Substitutions in a nanobody against YaaA

The target was the S4 domain-containing protein YaaA from Mycoplasmatota.

Target sequence: MKTFKINGEFITLGQFVKAAGLVSSGGMVKPFLEDNKIFYNGTLENRRGKKIYPNDKVQIGKDVYTFTHD

Starting nanobody, numbered sequentially along the chain: EVQLVESGGGVVQPGRSLRLSCAASGFTLSDYLMHWVRQAPGKGLEWIGNIWAYGVLDYNPSLKSLVTISRDDSTNTLYLQMNSLRAEDTAIYYCARTNPDLGVGIEAIDSWGKGTLVTVSS

All structures and binding effects here were computed rather than measured, and may be mistaken.

The first trial was V56I, at a CDR2 valine that made no lasting contact with the target. With this substitution included, the binder was predicted to track the starting design closely. The isoleucine only grazed target Q59, probably too lightly to matter, and the starting design remained the template for further substitutions.

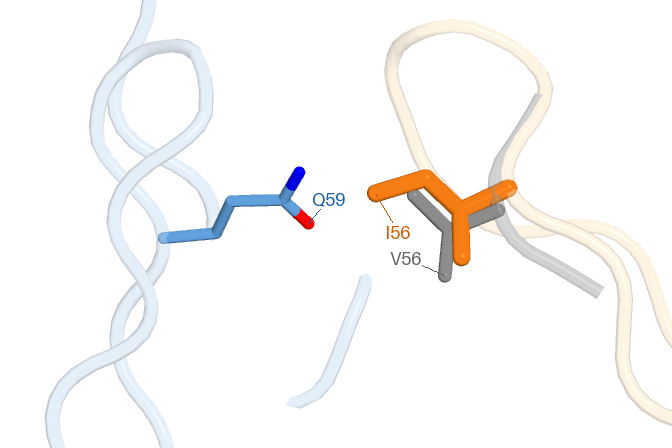
V56I beside target Q59, with the old side chain in gray, the new one in orange and the target residue in blue. Only one of the repeated predictions is pictured each time, with dashes for its possible hydrogen bonds; a bond that most other predictions lack is treated as absent in the text.

Y54D replaced a CDR2 tyrosine that lay against target F39 and G61. It greatly weakened predicted binding, and the variant could not be placed reliably on the target. A short, charged aspartate was presumably a poor substitute for an aromatic ring on this nonpolar patch.

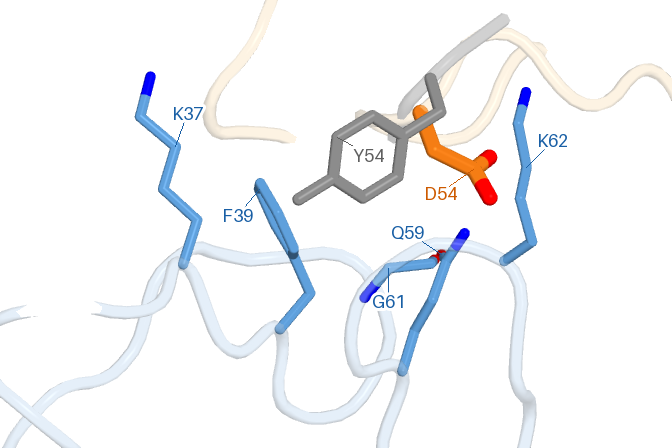
Y54D laid onto the template's pose, with target residues including F39, G61 and K62.

G55D changed the neighboring CDR2 glycine, which had no consistent partner on the target. It seemed to enhance affinity in the prediction, and the variant became the template. D55 made no steady contact either, but binder W52 now rested against target K57. The aspartate may have acted indirectly, by adjusting the shape of the loop.

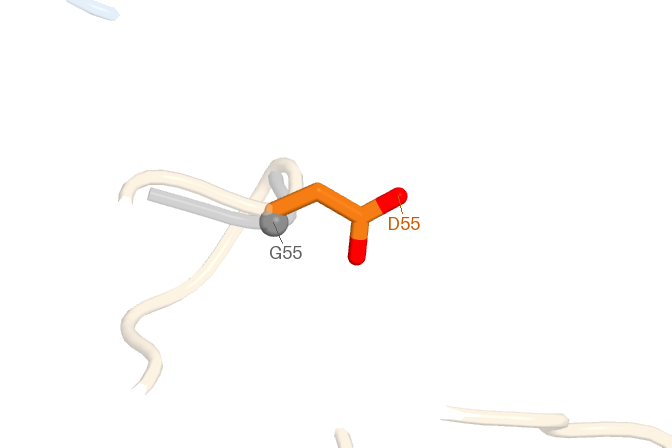
G55D, with no target residue near enough to be drawn.

In CDR3, G103N added a side chain to a glycine that just brushed target N41. Afterward, the binder showed a large loss in predicted affinity relative to the template. No convincing bound structure emerged. The loop may have had no room for a side chain, or needed backbone angles that glycine adopts most easily.

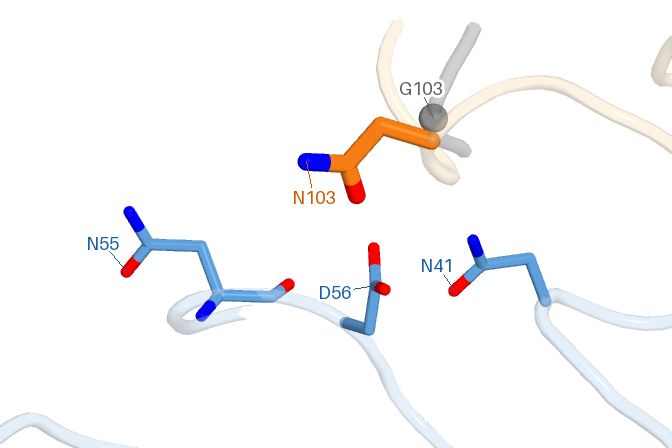
G103N with target N41, N55 and D56.

L33I altered a CDR1 leucine that sat against target G42 and shared a main-chain hydrogen bond with it. As long as it carried this substitution, the binder was expected to fall far short of the template. Its position on the target became uncertain. Isoleucine is as large and as nonpolar as leucine, so shape was the likely issue, with branching next to the backbone disturbing the close approach to G42.

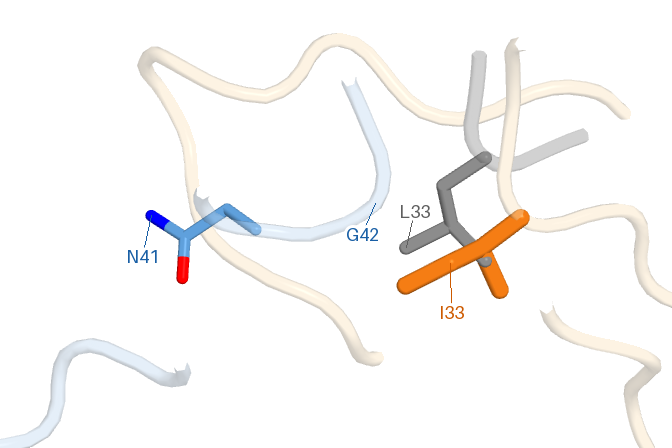
L33I with target N41 and G42.

T98Q lengthened a CDR3 residue that only skimmed target N41. It sharply weakened modelled binding and left no dependable pose. So slight a contact did not explain the loss, though the compact threonine may have supported the base of the loop.

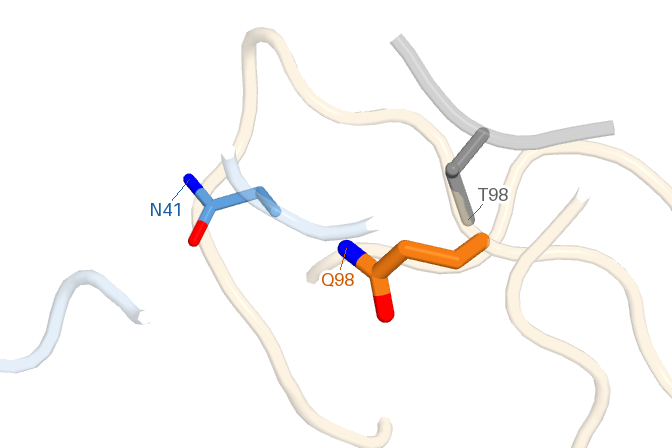
T98Q with target N41.

V104Q put an amide in place of a CDR3 valine that leaned on target N41. It appeared to enhance computed affinity and was carried forward with G55D in the template. The glutamine kept the packing against N41, added a hydrogen bond to it and another to the backbone of target N55, and lay against target K57. Binder W52 also gained contact with N41. The longer side chain probably helped by reaching polar groups with which valine's could not hydrogen bond.

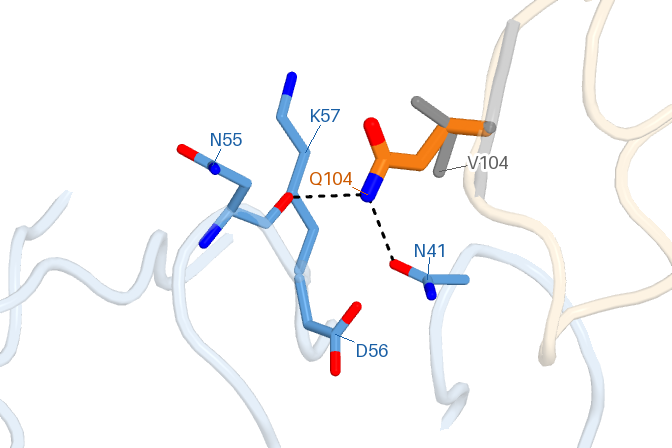
V104Q with target N41, N55, D56 and K57.

L33F returned to the CDR1 leucine paired with target G42. After this substitution, predicted affinity dropped far below the template's, and no trustworthy complex was obtained. The ring may have been too bulky where the two backbones met. Together with L33I, this suggested that the site needed leucine's shape as well as its hydrophobicity.

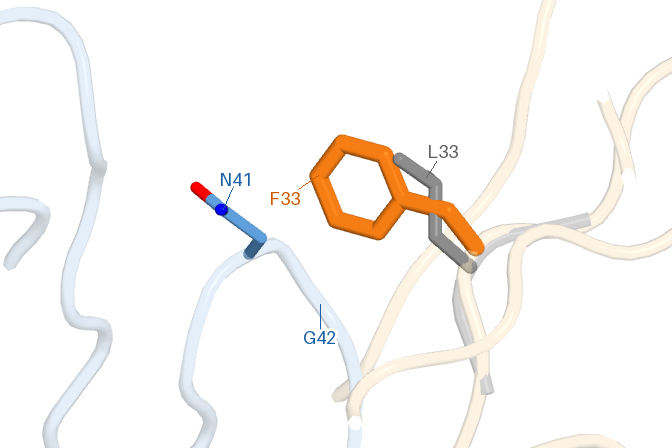
L33F laid onto the template's pose, with target N41 and G42.

A53G removed the methyl group from a CDR2 alanine that touched target F39 and hydrogen bonded through its backbone to target Q59. With glycine there, the binder was predicted to underperform the template by a wide margin, and its docking was unresolved. Glycine could in principle keep the backbone bond, so lost packing on F39 or a looser loop seemed the likelier cause.

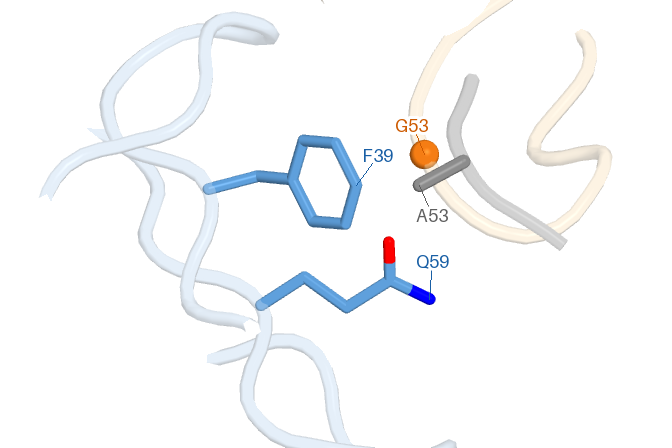
A53G with target F39 and Q59.

W52Q exchanged the CDR2 tryptophan that by now spanned target N41, G42 and K57. It severely weakened computed binding. There was no reliable structure from which to read new contacts, but a flexible glutamine probably could not cover the surface that the broad indole had.

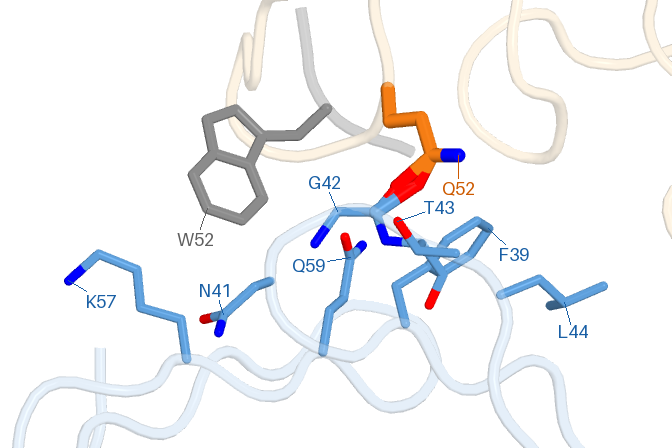
W52Q with target residues including N41, G42 and K57.

P100G replaced a CDR3 proline that nestled against target Y40 and T43, with its backbone hydrogen bonded to target N41. In the prediction it seemed to diminish affinity greatly. The glycine lost the packing and made its backbone bond to T43 instead, while binder Q104 lost its hydrogen bond to N41 and its contact with target K57. A new salt bridge between binder D31 and target K37 did not compensate. The proline ring apparently both filled part of the interface and held the rest of CDR3 in position.

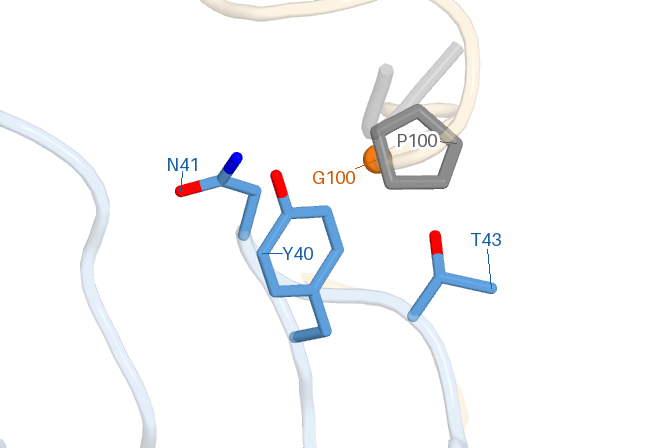
P100G with target Y40, N41 and T43.

G103T placed a branched side chain on the CDR3 glycine that lightly touched target N41. The binder then showed a steep loss in expected affinity against the template, with no well-defined pose. As with asparagine, crowding or backbone strain was a plausible reason.

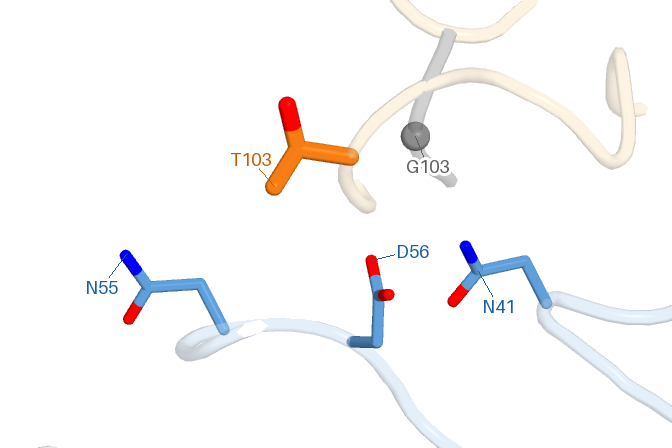
G103T with target N41, N55 and D56.

Q104G removed the CDR3 side chain that engaged target N41, N55 and K57. With this substitution, the binder was predicted to trail far behind the template. It could not be docked with confidence, consistent with the glutamine's hydrogen bonds and packing helping to anchor the loop.

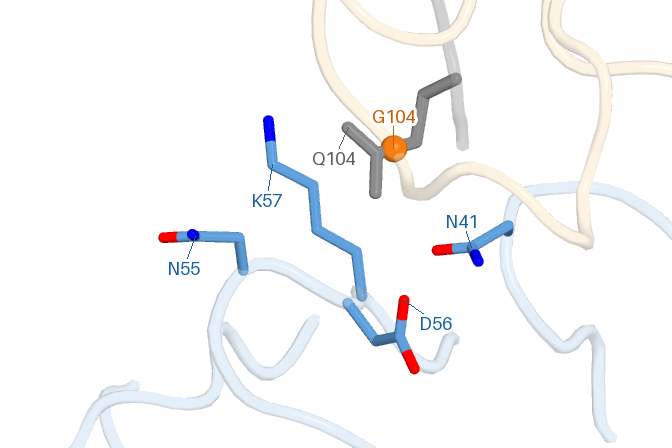
Q104G with target N41, N55, D56 and K57.

Q104E swapped the same amide, bonded to target N41 and N55, for a carboxylate of nearly identical shape. It weakened predicted binding greatly. The glutamate still lay against target N41 and K57 and even formed a salt bridge with the lysine, but both hydrogen bonds were gone. Unlike an amide, a carboxylate cannot donate a hydrogen bond, and the ion pair probably did not repay that loss or the cost of partly burying a charge.

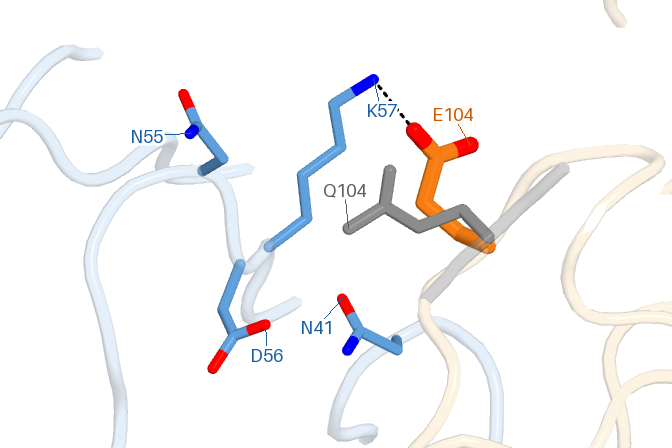
Q104E with target N41, N55, D56 and K57.

S30M enlarged a CDR1 serine in glancing contact with target F39. It seemed to diminish modelled affinity, plainly though less than the other losses. The methionine likewise only grazed F39, so the contacts offered no explanation.

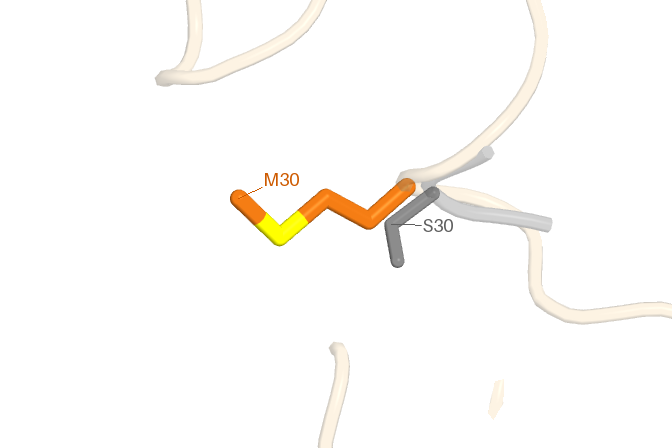
S30M, with no target residue close enough to be drawn.

T98H introduced a ring at the CDR3 threonine, which in this template lay at the edge of contact with target N41 and T43. After the substitution, the binder showed a large loss in predicted affinity and had no credible bound arrangement. Histidine and glutamine are both larger than threonine, which suggested limited room at this position.

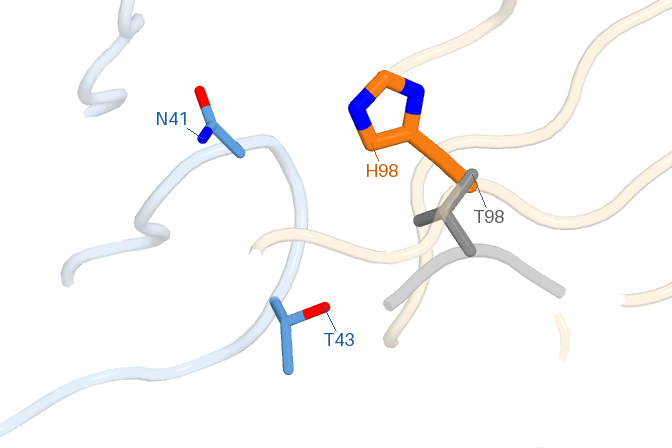
T98H with target N41 and T43.

The best design overall was G55D/V104Q. It was predicted to bind far better than the starting nanobody, with moderate confidence in its modelled interface.

Its sequence: EVQLVESGGGVVQPGRSLRLSCAASGFTLSDYLMHWVRQAPGKGLEWIGNIWAYDVLDYNPSLKSLVTISRDDSTNTLYLQMNSLRAEDTAIYYCARTNPDLGQGIEAIDSWGKGTLVTVSS

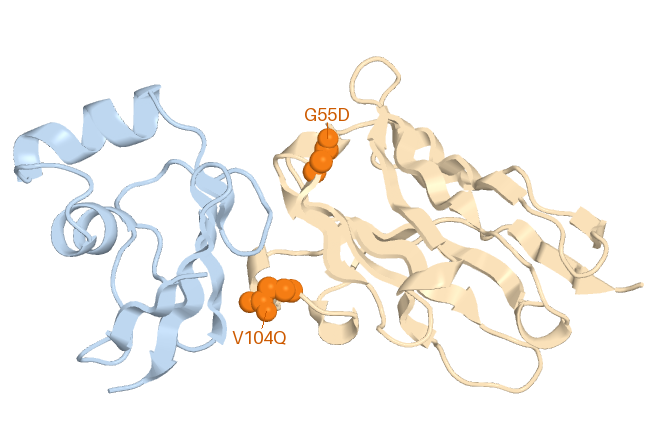
The whole final complex, with the target in pale blue, the binder in pale orange and the G55D/V104Q side chains as orange spheres.

Taken together, the predictions favored a binder that closely followed the target from F39 to L44. In CDR1, that meant main-chain hydrogen bonds from D31 and L33 to target L44 and G42, with binder Y32 against target T43. In CDR2, it meant a broad aromatic at 52 over target N41, G42 and K57, alanine's methyl at 53 on target F39, and tyrosine at 54 against target G61 and K62. Aspartate was preferred to glycine at binder position 55, apparently for an indirect reason. In CDR3, the favored design had a rigid proline at 100 on target Y40 and T43, a salt bridge from D101 to target K50, and a neutral amide at 104 bonding to target N41 and N55. Binder D31, Y32 and D101 were never varied, so their roles rested on the modelled contacts alone.

The predictions disfavored trading the binder's CDR2 aromatics for smaller polar residues, putting glycine at 53, 100 or 104, reshaping L33, or placing methionine at 30. They also went against enlarging T98 or G103, although both hardly touched the target, and against giving up the hydrogen bonds of Q104 for a salt bridge.